# Fitting an antibody to a cold-shock domain

An arginine sits beside a phenylalanine on one strand of our target, a cold-shock domain (CSD) protein from Actinomycetes. Arginine is a versatile partner, offering positive charge, hydrogen bonds and a long stem to lean against.

Target: MSERCEGIVQYFDRGKGYGFVVPIGQHDAIYVRREDIEGETRTLSEGQQVSFVIELGRGRFEARAVRP

Starting antibody Fv: VH: QVQLVQSGAEVKKPGASVKVSCKAFGYTVILILIHWVRQAPGQGLEWVGWIVISKDKTNYAQKFQGRVTMTRDTSISTAYMELSRLRSDDTAVYYCARMNNRLGNLDIWGQGTMVTVSS VL: DIQMTQSPSSVSASVGDRVTIACRASESITIELNWYQQRPGKAPQLLIYAASRLGSGVPSRFSGSGSGTDFTLTINSLQPEDFATYYCQQSYDGVTTFGGGTKLEIK

A model of the two together, with the target as the first chain:
């Protein structure tokens, strides 16, 4: 089971429902979908600190269970 | 920076097998998913499959299911693609490419390995 | 499998021209569409990801647009180094599919 990690939102497109988060201490961004963001609004803001689990999706690693 | 270096060119006869290596250099070896893509002379790009270097997990294109095996040796950060029962239409340049963790794009490519299958 | 159709298969253009290349998916792939440039004898290089975002070090004369099934790559003010083959690639469904390619040739 993947451990929960923390990161910073690099980008989030509210209209298209996707974004990127960068785990603390890493350089590469991880893809996040709106549907994997917890909370009612399911949105993120650039620079926001979040926590998430990194999971292998369909041919890429994705951030899941993203908590603002 | 991640760099991918592939093994040298191979000449094979029909019915043989070939195993191409792809060694990753750099600090981001963990969480690397390596795609294999081939290109026959004068033709377009054709996806063969992917492997996660840090785990024993693969996904193969249906066309190659049963003939391709992808493996890895995590101690030397190397992925392998083996293609069996070769035929002349397997003649191609075989590339490995790193999947960026963003949106499944292939942002770092190996130099390619020419595999020639001829009688 | 999701099929990717690129058009045109080739185009002749001059330095300074504006060129548009199209890519169509057989079903919606949202914005999960990437573009690659391949110069003769070289490995492909990432150009555009997520339909519209520039890859690292890619000049601003390149742009991408689209979502769903219809996508375009546009090159404004062609330079000599832009004469290459361009591929789209979907990464939506775990079975990666490339378009057939568009060869951009000097007129």
């Amino acid at each position: 089971m993947s451990e929960r990690c923390e990161g910073i939102v690099q980008y989030f497109d509210r209209g298209k429902g996707y974004g990127f988060v960068v785990p603390i201490g890493q350089h590469d961004a991880i893809y996040v979908r709106r549907e994997d963001i917890e909370g009612e609004t399911r949105t993120l803001s650039e620079g926001q600190q979040v926590s998430f689990v990194i999971e292998l999706g369909r041919g890429r690693f994705e951030a899941r269970a993203v908590r603002p | 920076q991640v760099q991918l270096v592939q093994s040298g060119a191979e000449v094979k006869k029909p019915g043989a097998s070939v195993k191409v290596s792809c060694k990753a250099f750099g600090y981001t070896v963990i969480l690397i998913l390596i795609h294999w893509v081939r290109q026959a002379p004068g033709q377009g790009l054709e996806w063969v499959g992917w492997i996660v270097i840090s785990k024993d997990k693969t996904n193969y294109a249906q066309k190659f299911q049963g003939r391709v095996t992808m493996t890895r040796d995590t101690s030397i950060s190397t992925a392998y693609m083996e293609l069996s029962r070769l035929r002349s239409d397997d003649t191609a340049v075989y590339y490995c490419a790193r999947m960026n963790n963003r949106l499944g794009n292939l942002d770092i490519w190996g130099q390619g390995t020419m595999v020639t299958v001829s009688s | 499998d999701i099929q990717m159709t690129q058009s045109p298969s080739s185009v002749s253009a001059s330095v300074g021209d504006r060129v548009t290349i199209a890519c169509r998916a057989s079903e919606s792939i949202t914005i999960e569409l990437n573009w690659y440039q391949q110069r003769p004898g070289k490995a492909p290089q990432l150009l555009i990801y997520a339909a519209s975002r520039l890859g690292s070090g890619v000049p601003s004369r390149f742009s991408g647009s689209g979502s769903g099934t219809d996508f375009t790559l546009t090159i404004n003010s062609l330079q000599p180094e832009d004469f290459a083959t361009y591929y789209c690639q979907q990464s939506y469904d775990g079975v990666t599919t490339f378009g057939g390619g568009t060869k951009l040739e000097i007129k």

Binder residues carry a VH or VL label, and numbering runs sequentially along each chain. All structures and outcomes here come from a predictive model, not measurements, so real binding may differ. Each round modifies the running best, initially a design with no reliably modelled placement on the target.

## The CDR3 loops and their neighbours

Problem: What does VH p.Gly104Trp do in CDR-H3?

Solution: It gives a predicted loss. Neither version docks convincingly, so contacts cannot explain why.

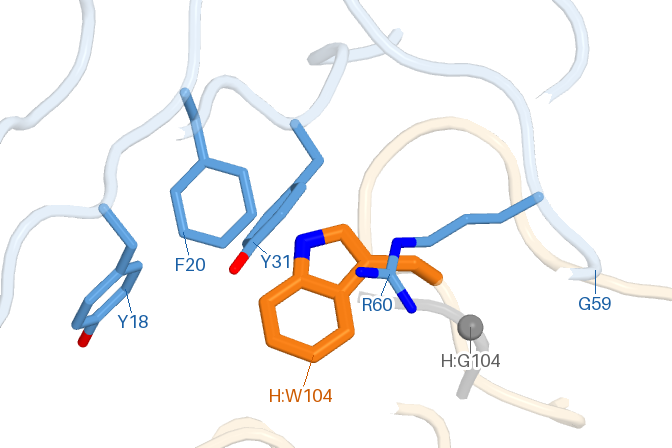
VH p.Gly104Trp, with the old residue gray, the new one orange and target residues, including Phe20 and Arg60, blue. Each close-up shows one of several predicted models, with close polar atoms joined by dashes; the text follows the consensus of the predictions, so the two can differ.

Problem: How does VH p.Thr28His in CDR-H1 fare alongside VH p.Asn101Tyr in CDR-H3?

Solution: Predicted binding is weaker. Both substitutions introduce rings, but placement remains uncertain and neither can be blamed alone.

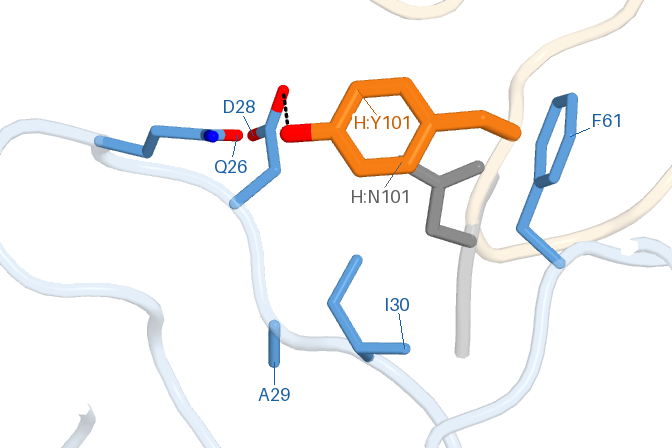
VH p.Asn101Tyr with target Asp28, Ala29 and Phe61.

Problem: What about VL p.Ser91Val in CDR-L3?

Solution: Trading a hydroxyl for a branched hydrocarbon brings a predicted loss, with no dependable interface to interpret.

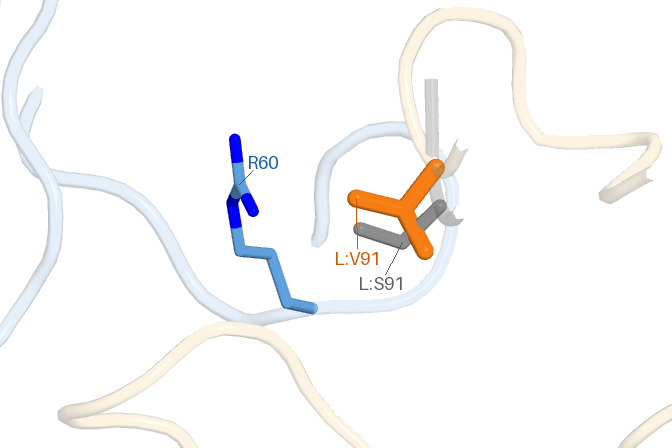
VL p.Ser91Val with target Arg60.

Problem: What follows from VH p.Trp50Lys in CDR-H2?

Solution: Predicted binding weakens. Losing a broad aromatic surface may matter, though neither complex is clear enough to tell.

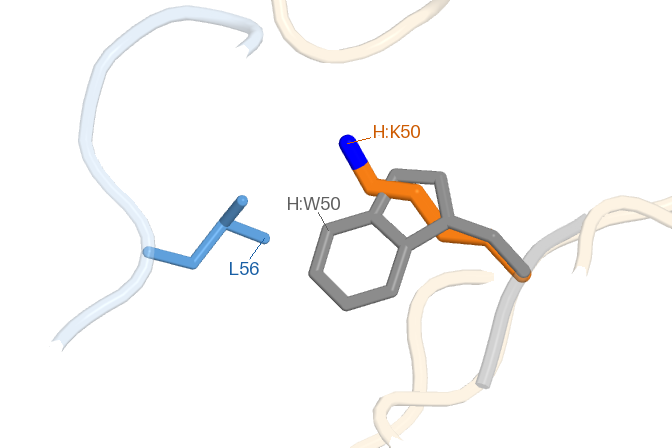
VH p.Trp50Lys with target Leu56, the old binder superimposed on the new pose.

Problem: How does VH p.Arg102Met affect CDR-H3?

Solution: Predicted binding is about the same, so the substitution is not kept. Contacts do become readable, with the methionine resting against target Phe20 and Ala29, a nonpolar patch.

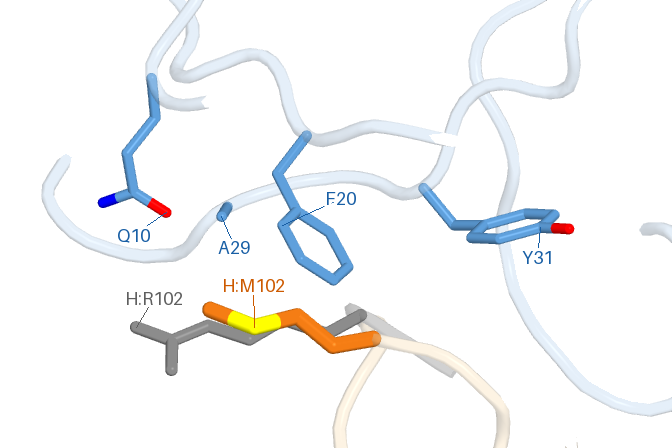
VH p.Arg102Met with target Gln10, Phe20 and Ala29.

Problem: What happens with VH p.Tyr27His in CDR-H1?

Solution: The smaller ring leaves predicted binding essentially unchanged and the placement unresolved.

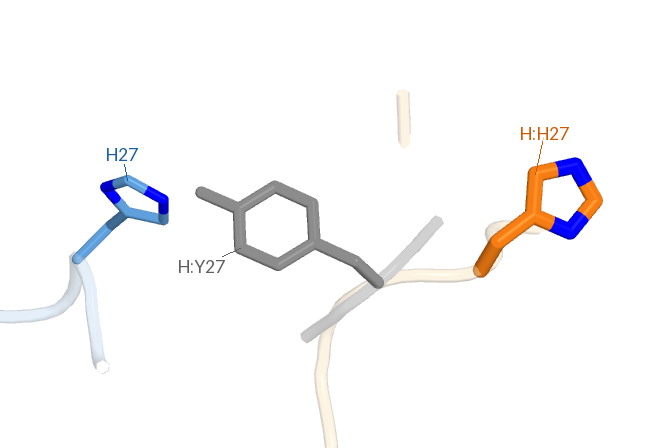
VH p.Tyr27His with target His27.

Problem: And VH p.Asn101Leu in CDR-H3?

Solution: This is a predicted loss. Leucine is similar in size but lacks the hydrogen-bonding amide, although no trustworthy contacts confirm that explanation here. The starting design remains the running best.

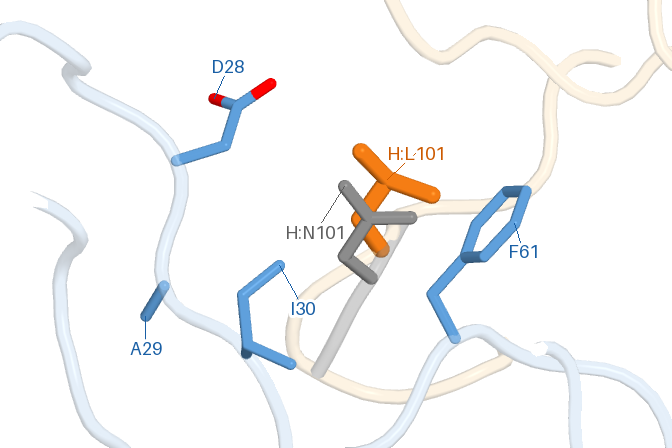
VH p.Asn101Leu with target Ala29, Ile30 and Phe61.

## CDR-H1 and the middle of CDR-H3

Problem: What does VH p.Leu33Ile do in CDR-H1?

Solution: Predicted binding is stronger, making this the running best. The antibody now settles into a defined position, with VH Ile33 against target Arg60 and Phe61. Isoleucine branches closer to the backbone than leucine, so shape probably makes the difference.

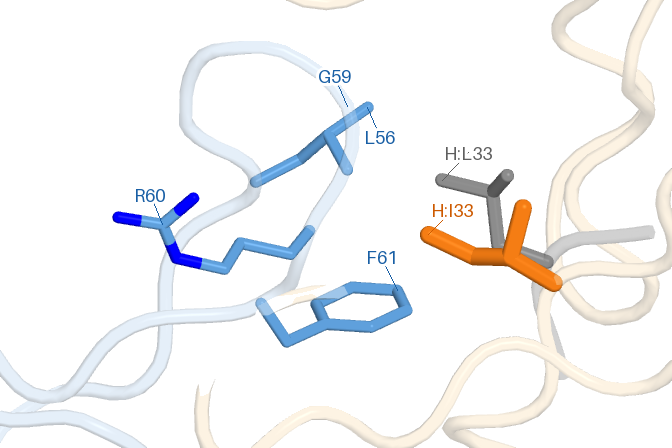
VH p.Leu33Ile with target Leu56, Arg60 and Phe61.

Problem: How does VH p.Gly104Asp fare in CDR-H3?

Solution: It brings a predicted loss. The glycine only grazes target Arg60, and with aspartate the docking becomes uncertain. Glycine's small size or flexibility may matter more than a complementary charge.

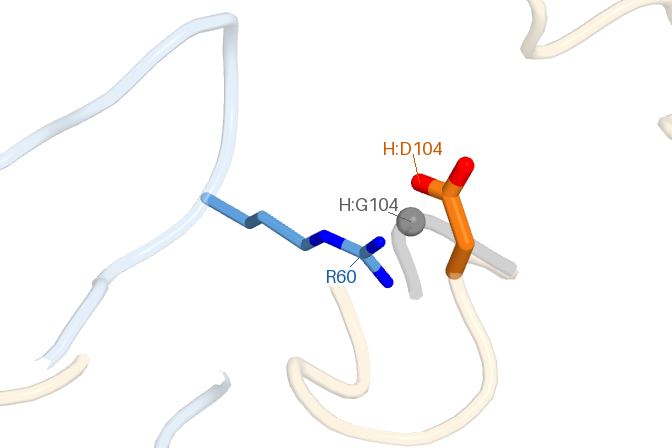
VH p.Gly104Asp with target Arg60.

Problem: What comes of pairing VH p.Arg102Ala in CDR-H3 with VL p.Ile31Asp in CDR-L1?

Solution: The pair yields a predicted gain and is carried forward. VH Ala102 gives up arginine's hydrogen bond to target Gln10, still lies against Phe20 and Ala29, and hydrogen-bonds through its backbone to Arg60. VL Asp31 loses isoleucine's packing on target Lys16 and Tyr18 and has no stable partner in this model.

VH Ile30 and VH Leu31 also leave target Met1, and the latter leaves target Ile30. Reduced positive charge may suit a site bearing arginines and lysine, but neither substitution earns the credit alone.

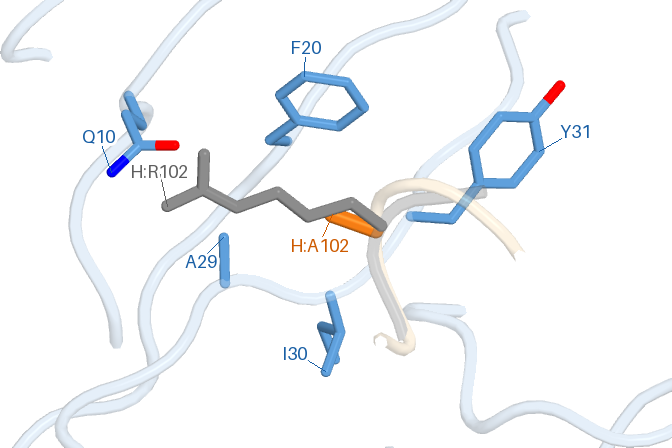
VH p.Arg102Ala with target Gln10, Phe20 and Ala29.

Problem: What happens with VH p.Leu31Arg in CDR-H1?

Solution: Predicted binding strengthens, and the running best takes the arginine. It retains leucine's contacts with target Ile54 and Phe61, adds Ile30 and hydrogen-bonds to Gln26. Its stem apparently serves the nonpolar patch while its tip reaches the polar rim.

Elsewhere, VH Val29 meets target Asp28, VH Asn101 hydrogen-bonds to the target Ala29 backbone, and the VL Ser91 backbone bonds to target Arg60. In exchange, the salt bridge from VH Arg98 to target Asp28 goes, as does packing by VH Tyr27 on target His27 and VH Ile33 on target Arg60.

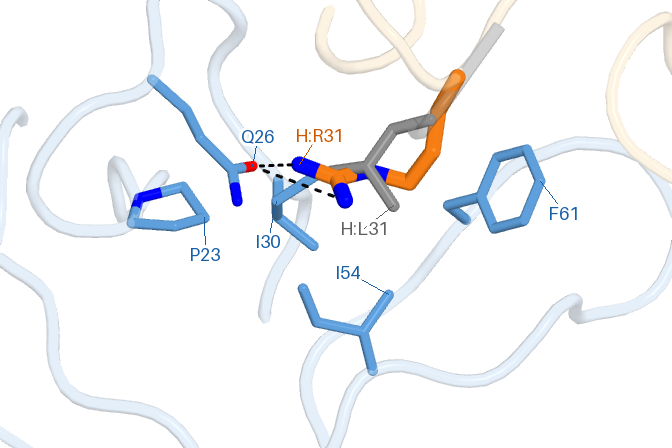
VH p.Leu31Arg with target Gln26, Ile30, Ile54 and Phe61.

## Around target Leu56 and Phe61

Problem: How do VH p.Thr28Asn in CDR-H1 and VH p.Val52Ile in CDR-H2 fare together?

Solution: Predicted binding holds level, and neither is kept. VH Asn28 rests against target His27, which threonine merely brushes. VH Ile52 covers target Leu56 and Phe61 as valine does, finding no new partner.

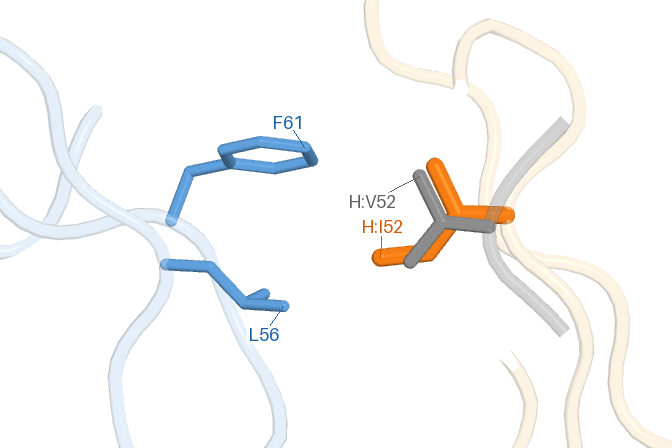
VH p.Val52Ile with target Leu56 and Phe61.

Problem: What about VH p.Asn101Ile with VL p.Ser91Phe, one in each CDR3?

Solution: The predicted loss is large. Beforehand, VH Asn101 hydrogen-bonds to the backbone of target Ala29 and Phe61, and the VL Ser91 backbone bonds to target Arg60. Afterwards, no reliable placement remains. The missing amide, the added bulk or both could be responsible.

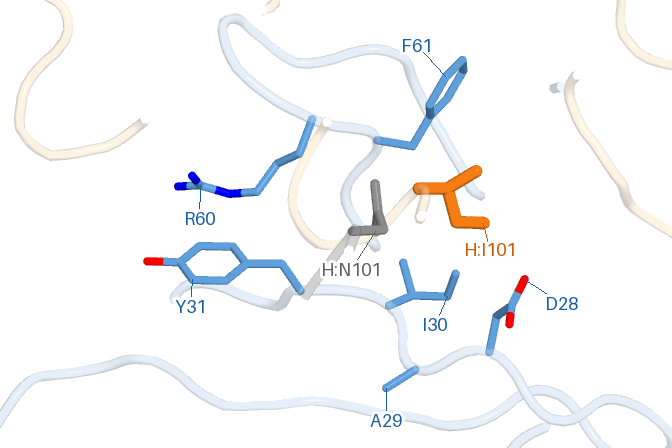
VH p.Asn101Ile with target Ala29, Arg60 and Phe61.

Problem: What follows from VH p.Lys55Leu in CDR-H2 plus VL p.Gly55Gln in CDR-L2?

Solution: A predicted gain puts both into the running best. Where lysine skims target Leu56, leucine nestles against Leu56 and Phe61. VL position 55 has no consistent target contact before or after. Better hydrophobic packing is a plausible cause, though this round does not separate the substitutions.

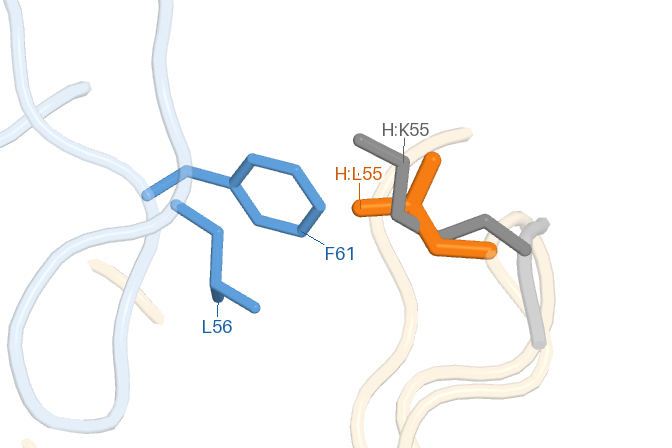
VH p.Lys55Leu with target Leu56 and Phe61.

## Around target Arg60 and Ala29

Problem: What do VH p.Gly104Asn in CDR-H3 and VL p.Gly94Ala in CDR-L3 do together?

Solution: Predicted binding is weaker. VH Asn104 and VL Ala94 make fuller contact than the glycines with target Arg60 and Arg58, respectively. However, VH Asn101 loses its bond to target Ala29, and VL Asp31 loses the packing on target Lys16 and hydrogen bond to Tyr18 that it makes in the running best.

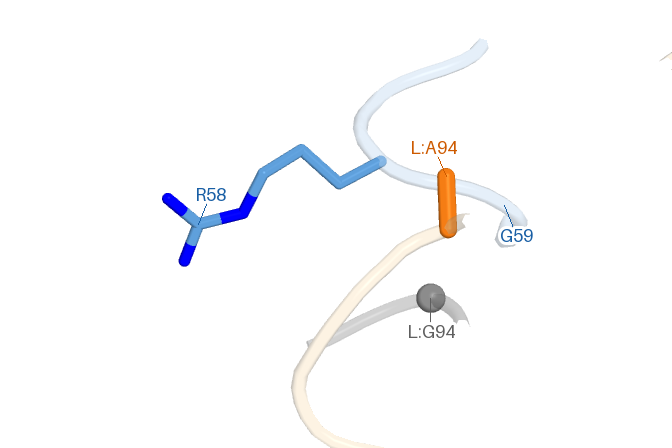
VL p.Gly94Ala with target Arg58 and Gly59.

Problem: What does VH p.Gly104Asn do alone?

Solution: It also gives a predicted loss. The asparagine again leans on target Arg60, and VH Asn101 gains a backbone hydrogen bond there but loses its bond to target Ala29. VH Leu103 leaves target Phe20, and VL Asp31 stops packing against target Lys16. A side chain here seems to unsettle contacts beyond its own.

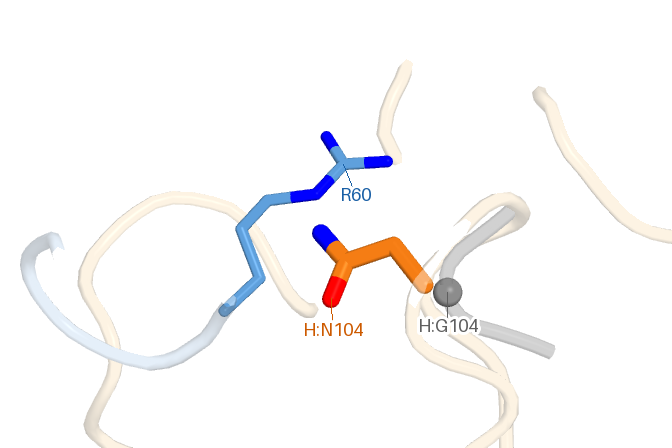
VH p.Gly104Asn with target Arg60.

Problem: What happens with VH p.Arg31Leu in CDR-H1?

Solution: Predicted binding is much weaker. Leucine still touches target Ile54 and Phe61, but forfeits the Gln26 hydrogen bond, the Ile30 packing and a salt bridge that arginine now makes with Asp28. VH Val29 leaves target Asp28, and VH Asn101 loses its bond to target Ala29. Restored contacts, VH Ile33 with target Arg60 and VH Arg98 with target Asp28, apparently cannot compensate.

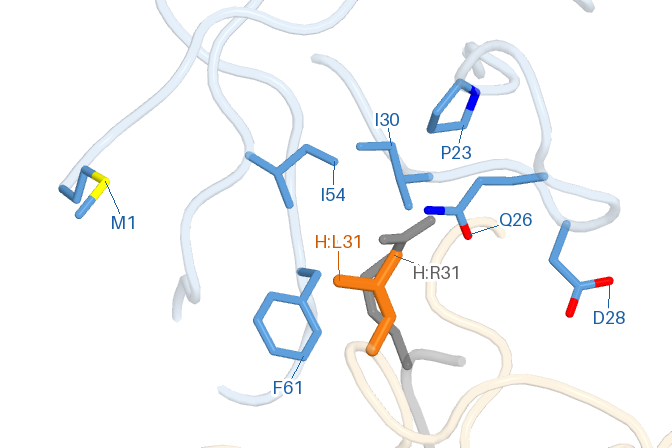
VH p.Arg31Leu with target Gln26, Asp28, Ile54 and Phe61.

Problem: How does VH p.Asn101His fare in CDR-H3?

Solution: A large predicted loss follows. Histidine sits against target Asp28 and Phe61 instead of Arg60 and Phe61, without asparagine's bonds to the target backbone. VH Val29 also loses target Asp28. Polarity alone seems insufficient, and the amide's size and geometry probably matter.

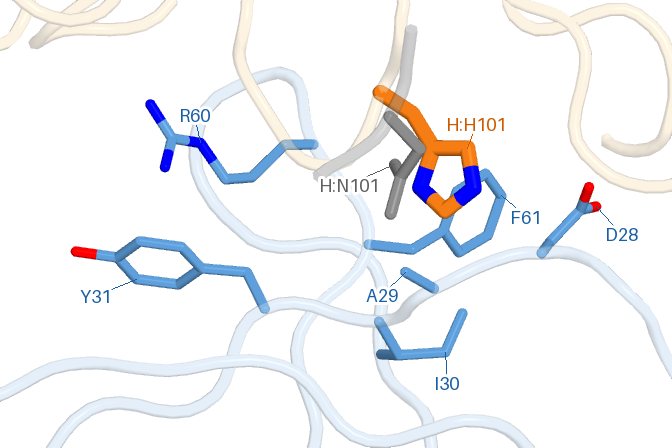
VH p.Asn101His with target Asp28, Ala29 and Phe61.

## The whole interface

The overall best design is: VH: QVQLVQSGAEVKKPGASVKVSCKAFGYTVIRIIIHWVRQAPGQGLEWVGWIVISLDKTNYAQKFQGRVTMTRDTSISTAYMELSRLRSDDTAVYYCARMNNALGNLDIWGQGTMVTVSS VL: DIQMTQSPSSVSASVGDRVTIACRASESITDELNWYQQRPGKAPQLLIYAASRLQSGVPSRFSGSGSGTDFTLTINSLQPEDFATYYCQQSYDGVTTFGGGTKLEIK

It carries VH p.Leu31Arg, p.Leu33Ile, p.Lys55Leu and p.Arg102Ala, plus VL p.Ile31Asp and p.Gly55Gln. Predicted binding is far stronger than at the start, with moderate confidence in the modelled interface.

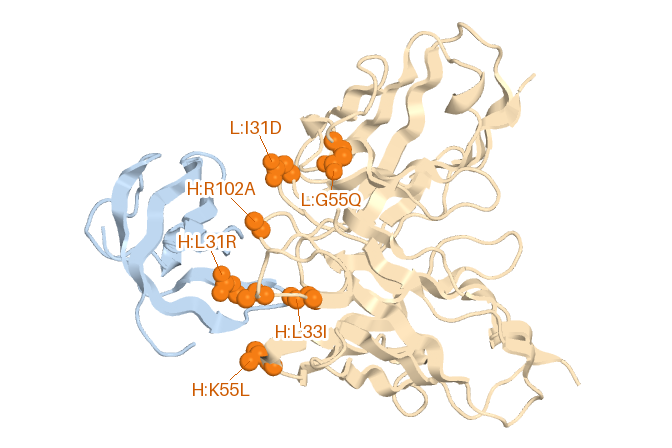
The final complex, with the target pale blue, the binder pale orange and changed side chains as orange spheres.

The predictions favor hydrophobic cover for target Phe61 from VH Ile33, VH Val52 and VH Leu55, the latter two also reaching target Leu56. At VH position 31 they prefer arginine, which combines packing with polar bonds to target Gln26 and Asp28. In CDR-H3 they favor VH Asn101 for bonding to the target backbone, while small VH Ala102 suffices beside target Phe20.

Acidic side chains complement the target's basic ones: VL Glu32 pairs with target Arg60, and VL Asp31 with target Lys16, though neither is tested alone.

The predictions argue against replacing VH Asn101 with a hydrophobic or ring-bearing residue, or enlarging VH Gly104. They also favor keeping VH Trp50, which rests on target Gly59, and VL Ser91. Above all, they discourage adding a local contact at the cost of the surrounding hydrogen bonds.